# Antibody interface replacements against a Lachnospiraceae HPr domain-containing protein

The target is an HPr domain-containing protein from Lachnospiraceae.

Target sequence: MEIRIKLNTVKNAMLFATVCDNYEEDIDYICGRYQIDAKSILGIMGIGLERECTVVFHSEDEYVKNKFKEDMKLWIVEE

Starting Fv, with heavy (HC) and light (LC) chains each numbered sequentially: VH: QVQLVQSGAEVKKPGSSVKVSCKASGGTSDYYEDSWVRQAPGQGLEYLGYIQDLFGFTRYNQKFKGRVTITADKSTSTAYMELSSLRSEDTAVYYCARWEFYDYSSDIDVYWGQGTMVTVSS VL: DVVMTQSPLSLPVTLGQPASISCRSSQSSPPYSGEVYLYWFQQRPGQSPRRLIYKASNRFSGVPDRFSGSGSGTDFTLKISRVEAEDVGVYYCMQITNTLYTFGQGTKLEIK

Computed backbone of the complex, before any changes:
């Protein structure tokens, strides 16, 4: 499942990384050419926060995917 | 600049536990992680885990997952690392390191404590 | 698990001459991102480690211009353009991976 997000602040990035780490699934954070572990604040900060990025949640479970999408709701970029 | 001051050297017996403290002062960032790294005599650096300031989230190197506990007390600006079931191979200098983050910069700062020697012997 | 391999492990250098230290990751996952995760640290004799380079090529504040980093993917290099006496110590690369932090074995730089 792919979700477009924008974090903007370090506080949001720390919360995002913490939320992602509650899941056992692999989660990618992709910005342009860069792809990092969404659970790593150091990786997220290394890319930067001022742009739209894609989160890839690796699951086939519709219940878990819907829960993850709800957790991402504050950061989702509509378009 | 943040300054990290660690607790003093400790001598421990096998099977016991040790808790090392790391007190921070002078930091300017509201957002940081405190990590723990060790170095056995004559050896390289080995990562143990970290604690995040904002939500207290912890993550451990799986090699130490069952034996390492990292905590923090925000009221005293002190992080702690506890290593249980000590063995002679746990003899090392233990360092804390603080990673600081800033809203207006993609720069990441890191600062190291002076180290705490832990000796495990009978 | 990811392994970070440094070369050489021992590096004798004449004062004022350049030095070069290689660091190789056993994993480049994902492509184009290895440099985001790559840091260099210096440990002088009897001291704690200190920061040098973040994101493969960015000097931390206060690090002299003679230190430079480069590389991408799995292959990274730390260079010292002119070695000074104060540069003696052990240099570590570190990569942040899915298994948290992984350090190289260290490269001991000595003045010959």
């Amino acid at each position: 499942m792919e979700i477009r997000i924008k974090l903007n602040t370090v506080k949001n990035a720390m919360l995002f990384a913490t939320v992602c780490d509650n899941y056992e699934e692999d989660i990618d954070y992709i910005c342009g050419r860069y792809q990092i572990d969404a659970k790593s604040i150091l990786g997220i900060m290394g890319i930067g926060l001022e742009r739209e990025c894609t989160v890839v949640f690796h699951s086939e479970d519709e219940y878990v995917k819907n829960k993850f999408k709800e957790d991402m709701k504050l950061w989702i970029v509509e378009e | 600049q943040v300054q990290l001051v660690q607790s003093g050297a400790e001598v421990k017996k096998p099977g016991s536990s040790v808790k090392v403290s790391c007190k921070a002062s002078g930091g300017t960032s509201d957002y940081y992680e405190d990590s723990w790294v060790r170095q056995a005599p004559g050896q390289g650096l080995e990562y143990l885990g970290y604690i995040q300031d904002l939500f207290g989230f912890t993550r451990y190197n799986q090699k130490f997952k069952g034996r390492v506990t990292i905590t923090a007390d925000k009221s005293t600006s002190t992080a702690y690392m506890e290593l249980s079931s000590l063995r002679s191979e746990d003899t090392a200098v233990y360092y804390c390191a603080r990673w600081e983050f800033y809203d207006y910069s993609s720069d990441i700062d890191v600062y190291w404590g002076q180290g705490t020697m832990v000796t495990v012997s009978s | 698990d990811v392994v970070m391999t440094q070369s050489p492990l021992s590096l004798p250098v004449t004062l004022g001459q350049p030095a070069s230290i290689s660091c190789r990751s056993s994993q480049s996952s994902p492509p184009y991102s290895g440099e985001v995760y790559l840091y260099w640290f210096q440990q002088r004799p009897g001291q704690s480690p200190r920061r040098l380079i973040y994101k493969a090529s960015n000097r931390f504040s206060g690090v002299p211009d003679r230190f430079s980093g480069s590389g991408s993917g799995t292959d990274f290099t730390l260079k010292i353009s002119r070695v000074e006496a104060e540069d003696v110590g052990v240099y570590y690369c570190m990569q942040i991976t899915n298994t948290l932090y992984t350090f190289g074995q260290g490269t001991k730089l000595e003045i010959k």

Every structure and binding effect described here is computed, not measured.

## Step 1: HC Arg59→Gln

HC Arg59, in CDR-H2, forms salt bridges with target Asp21 and Asp37. The predicted effect of glutamine on binding is strongly detrimental, and the starting design remains the running best. The variant cannot be placed reliably on the target, plausibly because this acidic patch needs a positive partner.

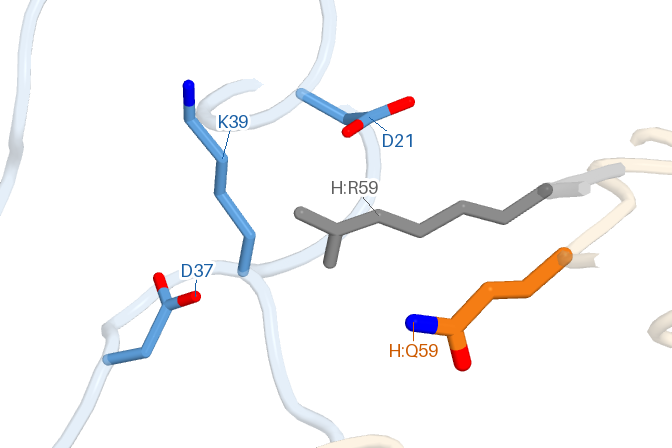
HC Arg59→Gln beside target Asp21, Asp37 and Lys39, with the old side chain gray, the new one orange and target residues blue. These views use one predicted model apiece and draw its polar contacts as dashes; only those that persist from model to model count as bonds in the text.

## Step 2: LC Val36→Leu + LC Asn98→Lys

LC Val36 (CDR-L1) rests against target Tyr34 and Gly46, while LC Asn98 (CDR-L3) grazes target Asp37. The pair improves predicted affinity and is kept. Leucine contacts target Tyr34 and Ile47, and lysine brushes target Asp26, Asp37 and Ser40. Longer hydrophobic reach or charge complementarity could be responsible, but neither is isolated.

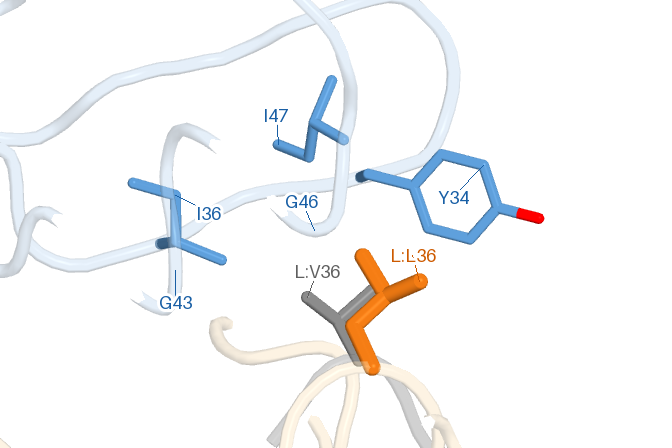
LC Val36→Leu near target Tyr34, Gly46 and Ile47.

## Step 3: HC Phe57→His

HC Phe57, in CDR-H2, lies against target Asp21. It would seem that histidine leaves predicted affinity higher, so it carries forward. The new ring contacts target Thr18 and Asp21 and hydrogen-bonds to the latter. A carboxylate probably prefers this polar neighbor to a phenyl ring.

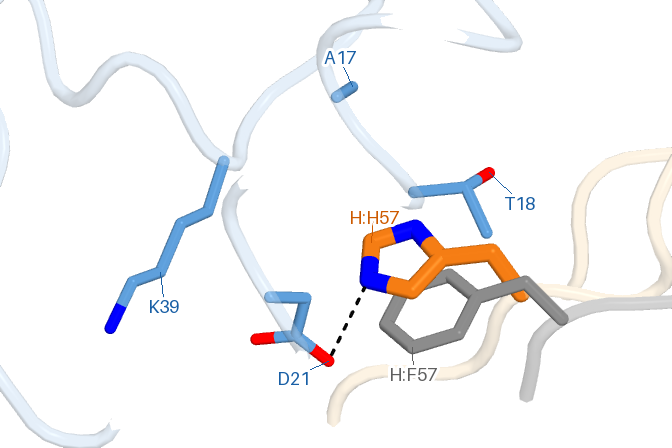
HC Phe57→His near target Thr18 and Asp21.

## Step 4: LC Tyr37→Lys

LC Tyr37, in CDR-L1, touches target Ile36, Gly43 and Ile47 and hydrogen-bonds to the Gly43 backbone. The modelled complex with lysine is likely about as tight as with the running best, so tyrosine stays. Only the target Ile36 contact survives, suggesting the others add little net benefit.

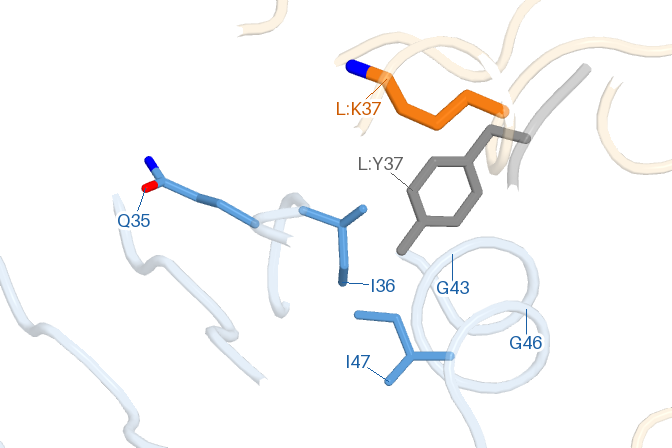
LC Tyr37→Lys near target Ile36, Gly43 and Ile47.

## Step 5: HC Gln52→Leu

HC Gln52, in CDR-H2, sits against target Met14, hydrogen-bonding to its backbone and to target Thr18. In silico, the leucine variant's affinity improves over the running best, which it replaces.

Leucine retains only the Met14 packing. LC Ser33 and LC Tyr37 gain hydrogen bonds to the target backbone, while HC Leu54 and HC Phe101 lose some packing. Burying an amide costs its bonds to water, so leucine may be the cheaper neighbor for methionine.

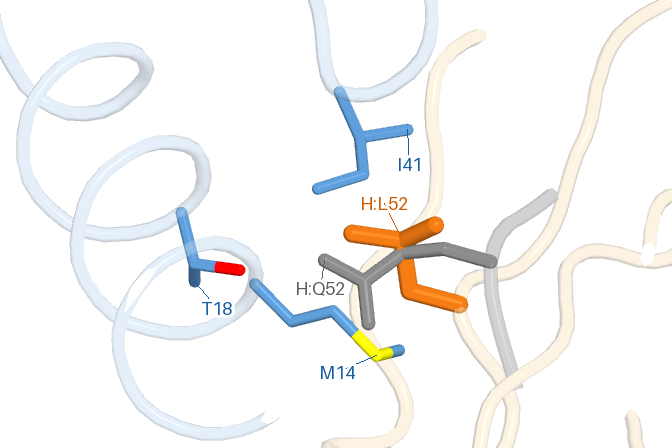
HC Gln52→Leu near target Met14, Thr18 and Ile41.

## Step 6: HC Arg59→Lys + HC Phe101→Asp

HC Arg59 pairs with target Asp21, and HC Phe101 (CDR-H3) covers target Val10, Ile41, Leu42 and Met45. The computed effect on binding is severely detrimental, and both replacements are dropped. No dependable binding geometry emerges. Putting a carboxylate in a hydrophobic patch is probably costly, though lysine may also substitute poorly for arginine.

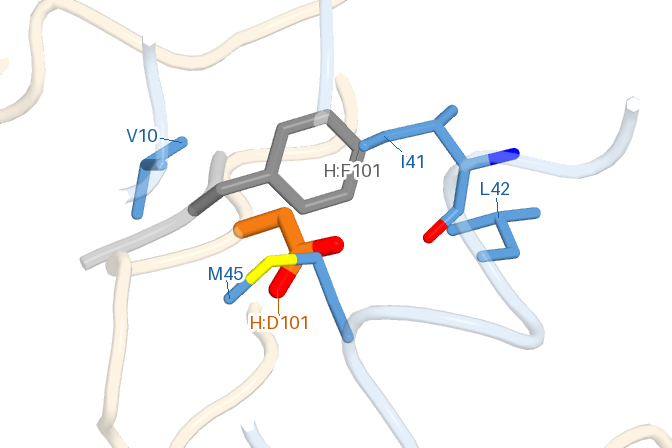
HC Phe101→Asp, overlaid on the earlier design's pose, near target Val10, Ile41, Leu42 and Met45.

## Step 7: LC Leu36→Asn + LC Thr99→Tyr

LC Leu36 touches target Tyr34 and Ile47, while LC Thr99 (CDR-L3) has no lasting contact. The pair leaves predicted affinity about as is and is not adopted. Asparagine meets target Gly46, and tyrosine finds no partner. CDR-L1 loses hydrogen bonds to the target backbone, perhaps offset by HC Arg59 regaining its bridge to target Asp37.

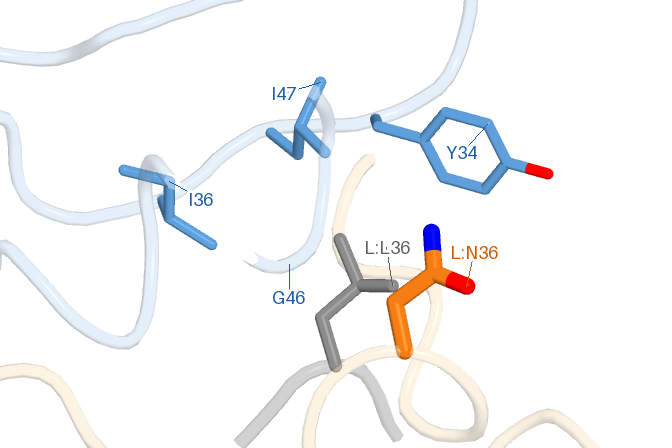
LC Leu36→Asn near target Tyr34, Gly46 and Ile47.

## Step 8: HC Tyr31→Asn

HC Tyr31, in CDR-H1, leans on target Val10, Lys11 and Met14. Asparagine seems to leave predicted affinity where it was, and the running best stands. It reaches the same residues, so the aromatic ring looks dispensable.

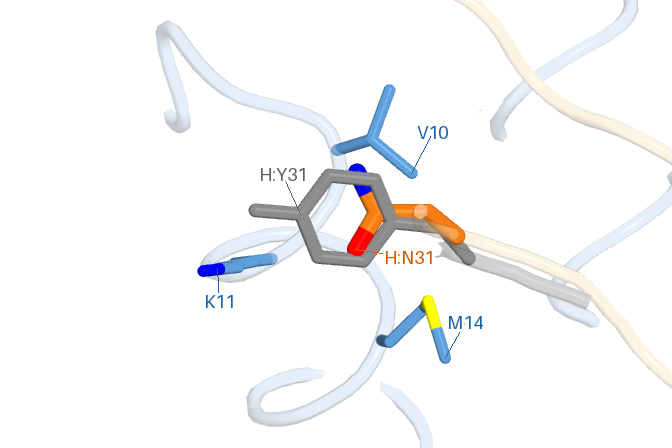
HC Tyr31→Asn near target Val10, Lys11 and Met14.

## Step 9: HC Leu52→Tyr + LC Ser33→Glu

HC Leu52 contacts target Met14. LC Ser33 (CDR-L1) touches target Tyr34 and hydrogen-bonds to the target Gln35 backbone. The modelled complex is likely looser than with the running best, so neither replacement stays.

Tyrosine reaches target Met14 and Ile41, but glutamate disengages, and LC Tyr37 loses its bond to the target Asp37 backbone. A weakened hold on this strand or crowding by tyrosine could explain the decline.

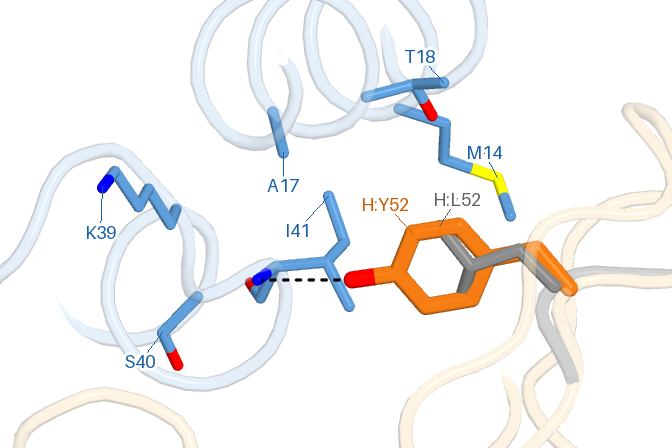
HC Leu52→Tyr near target Met14, Thr18 and Ile41.

## Step 10: LC Ile96→Arg

LC Ile96, in CDR-L3, abuts target Leu42. In silico, the arginine variant's affinity is on par with the running best, so isoleucine remains. Arginine preserves the contact, presumably through its aliphatic stem, and LC Tyr39 joins it against target Leu42.

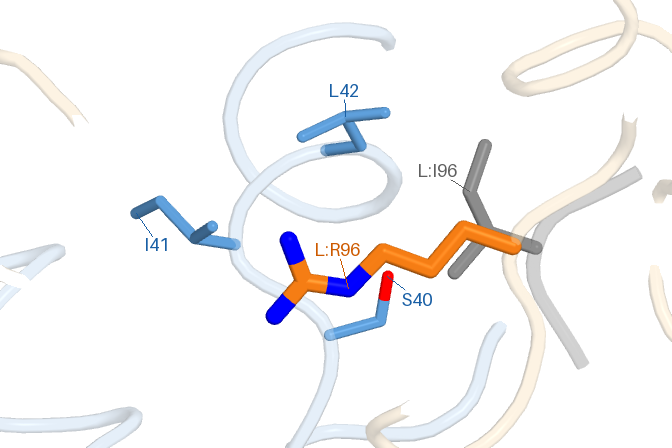
LC Ile96→Arg near target Ser40, Ile41 and Leu42.

## Step 11: HC Ser106→Ala

HC Ser106, in CDR-H3, skims target Met45 through Gly48. The predicted effect of alanine on binding is neutral, and serine stays. Alanine only brushes target Met45 and Gly46, suggesting a peripheral position where the hydroxyl matters little.

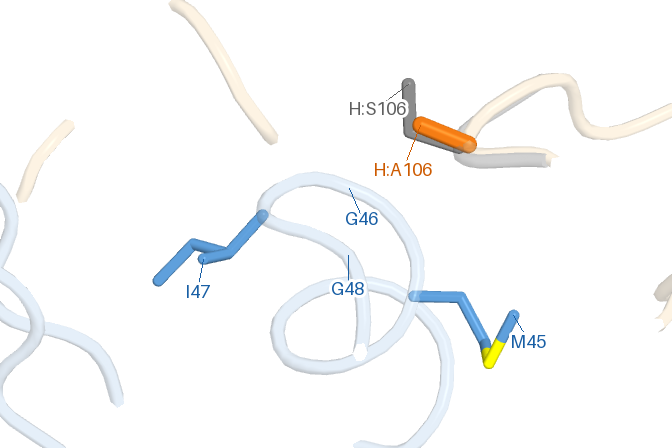
HC Ser106→Ala near target Met45, Gly46, Ile47 and Gly48.

## Step 12: HC Asp103→Leu

HC Asp103, in CDR-H3, touches target Val10 and hydrogen-bonds to its backbone. The replacement weakens predicted affinity and is discarded. Leucine makes only glancing contact with target Asn8, Thr9 and Val10. Aspartate probably satisfies an exposed backbone NH at the start of the helix, which leucine's side chain cannot do.

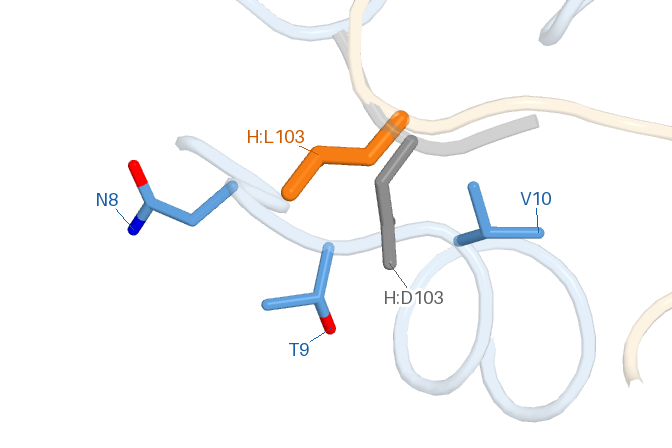
HC Asp103→Leu near target Asn8, Thr9 and Val10.

## Step 13: HC Trp99→Ile

HC Trp99, in CDR-H3, presses against target Leu42. Isoleucine appears to leave computed affinity where it was and is not retained. It still touches Leu42, and LC Tyr39 now does too, possibly compensating as HC Ile108 loses target Met45.

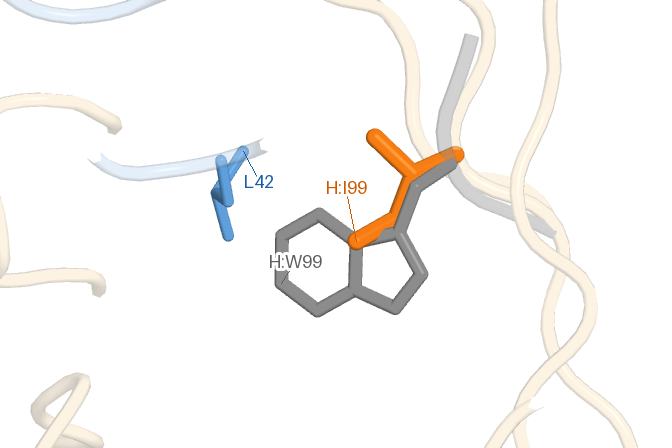
HC Trp99→Ile near target Leu42.

## Step 14: LC Tyr37→Leu

LC Tyr37 now contacts target Ile36 and Gly43 and hydrogen-bonds to the target Asp37 backbone. The modelled complex with leucine is likely tighter, making this variant the running best.

Leucine keeps only target Ile36. LC Tyr32 gains contact with target Arg33, while LC Ser33 loses its backbone-to-backbone bond with target Gln35. Lysine in step 4 also touches Ile36 without a predicted gain, so a compact, uncharged side chain may be what helps.

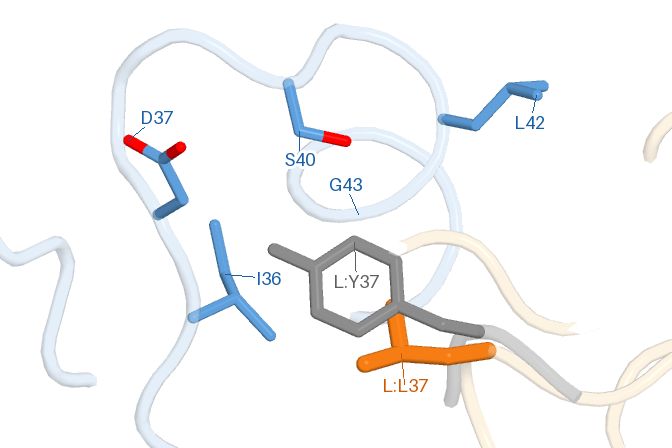
LC Tyr37→Leu near target Ile36, Asp37 and Gly43.

## Step 15: HC Ile108→Val

HC Ile108, in CDR-H3, lies across target Leu42 and Met45. In silico, the valine variant's affinity roughly matches the running best, which stands. The shorter side chain scarcely reaches either residue, so this packing seems secondary.

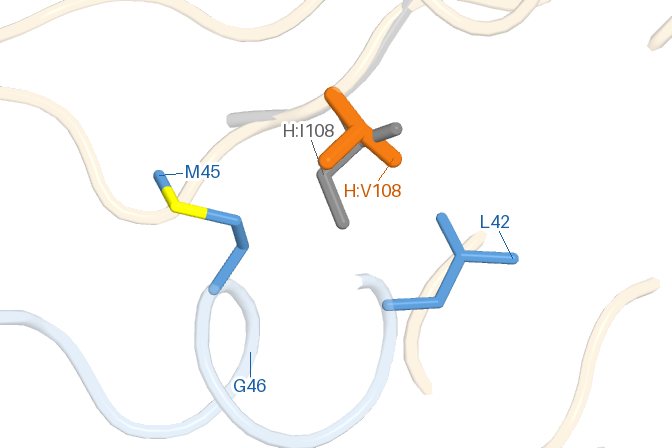
HC Ile108→Val near target Leu42, Met45 and Gly46.

## Step 16: HC Leu52→Ile + LC Lys98→Leu

HC Leu52 touches target Met14, while LC Lys98 now forms a salt bridge with target Asp26 and rests against target Asp37. The predicted effect on binding is strongly detrimental, and the pair is dropped.

Isoleucine contacts target Met14 and Ile41, leucine merely grazes target Asp37 and Ser40, and CDR-L1 contacts rearrange. The lost salt bridge is a plausible cause, although beta-branching at HC position 52 could contribute.

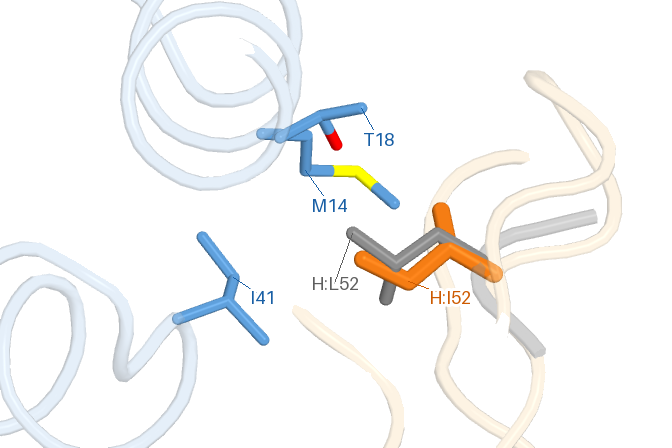
HC Leu52→Ile near target Met14, Thr18 and Ile41.

## Step 17: LC Gly34→Ala

LC Gly34, in CDR-L1, has no persistent target contact. Alanine leaves predicted affinity essentially as is, so glycine stays. It makes no lasting contact either, though LC Tyr32 trades target Arg33 for target Gln35, Ile36 and a hydrogen bond to Asp28, apparently an even exchange.

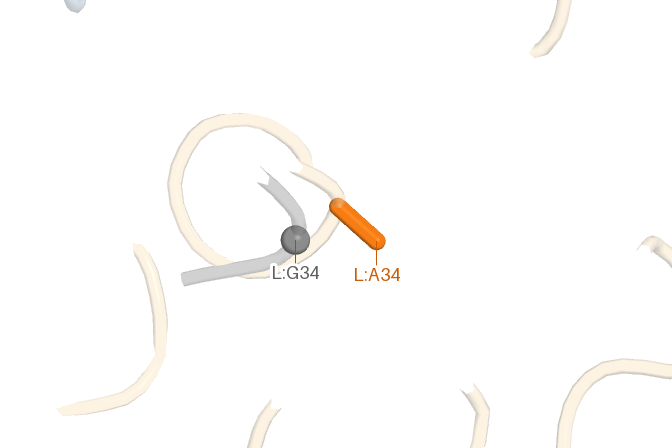
LC Gly34→Ala, with no target residue close enough to draw.

## The final design and what this target wants

The overall best comes from step 14 and carries HC Gln52→Leu + HC Phe57→His + LC Val36→Leu + LC Tyr37→Leu + LC Asn98→Lys. It is predicted to bind far better than the start, with a confidently modelled interface.

Final sequence: VH: QVQLVQSGAEVKKPGSSVKVSCKASGGTSDYYEDSWVRQAPGQGLEYLGYILDLFGHTRYNQKFKGRVTITADKSTSTAYMELSSLRSEDTAVYYCARWEFYDYSSDIDVYWGQGTMVTVSS VL: DVVMTQSPLSLPVTLGQPASISCRSSQSSPPYSGELLLYWFQQRPGQSPRRLIYKASNRFSGVPDRFSGSGSGTDFTLKISRVEAEDVGVYYCMQITKTLYTFGQGTKLEIK

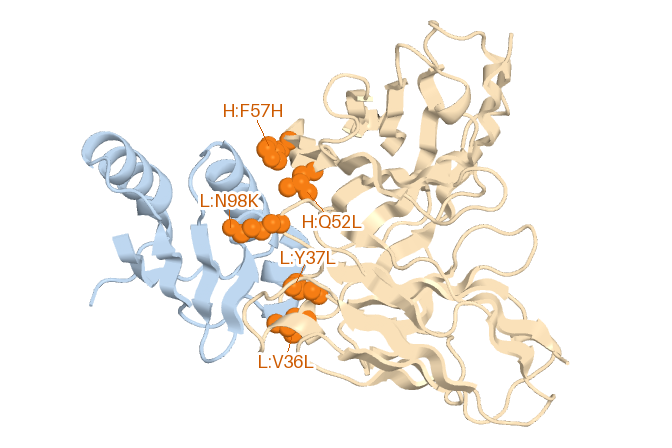
The final complex, with the target pale blue, the binder pale orange and side chains that differ from the start as orange spheres.

The predictions favor a hydrophobic center: HC Phe101 over target Val10, Ile41, Leu42 and Met45, HC Leu52 against target Met14, and LC Leu37 against target Ile36. Around it they favor matched polar partners: HC His57 and HC Arg59 at target Asp21, HC Asp103 at the target Val10 backbone, and probably LC Lys98 at target Asp26 and LC Ser33 at the target Gln35 backbone. HC positions 31, 99, 106 and 108 and LC positions 34 and 96 tolerate the replacements tried.

The predictions argue against removing the charge of HC Arg59 or making HC Asp103 hydrophobic. Less certainly, since the evidence comes from paired replacements, they also disfavor acids at HC 101 or LC 33, tyrosine or isoleucine at HC 52, and losing the positive charge at LC 98.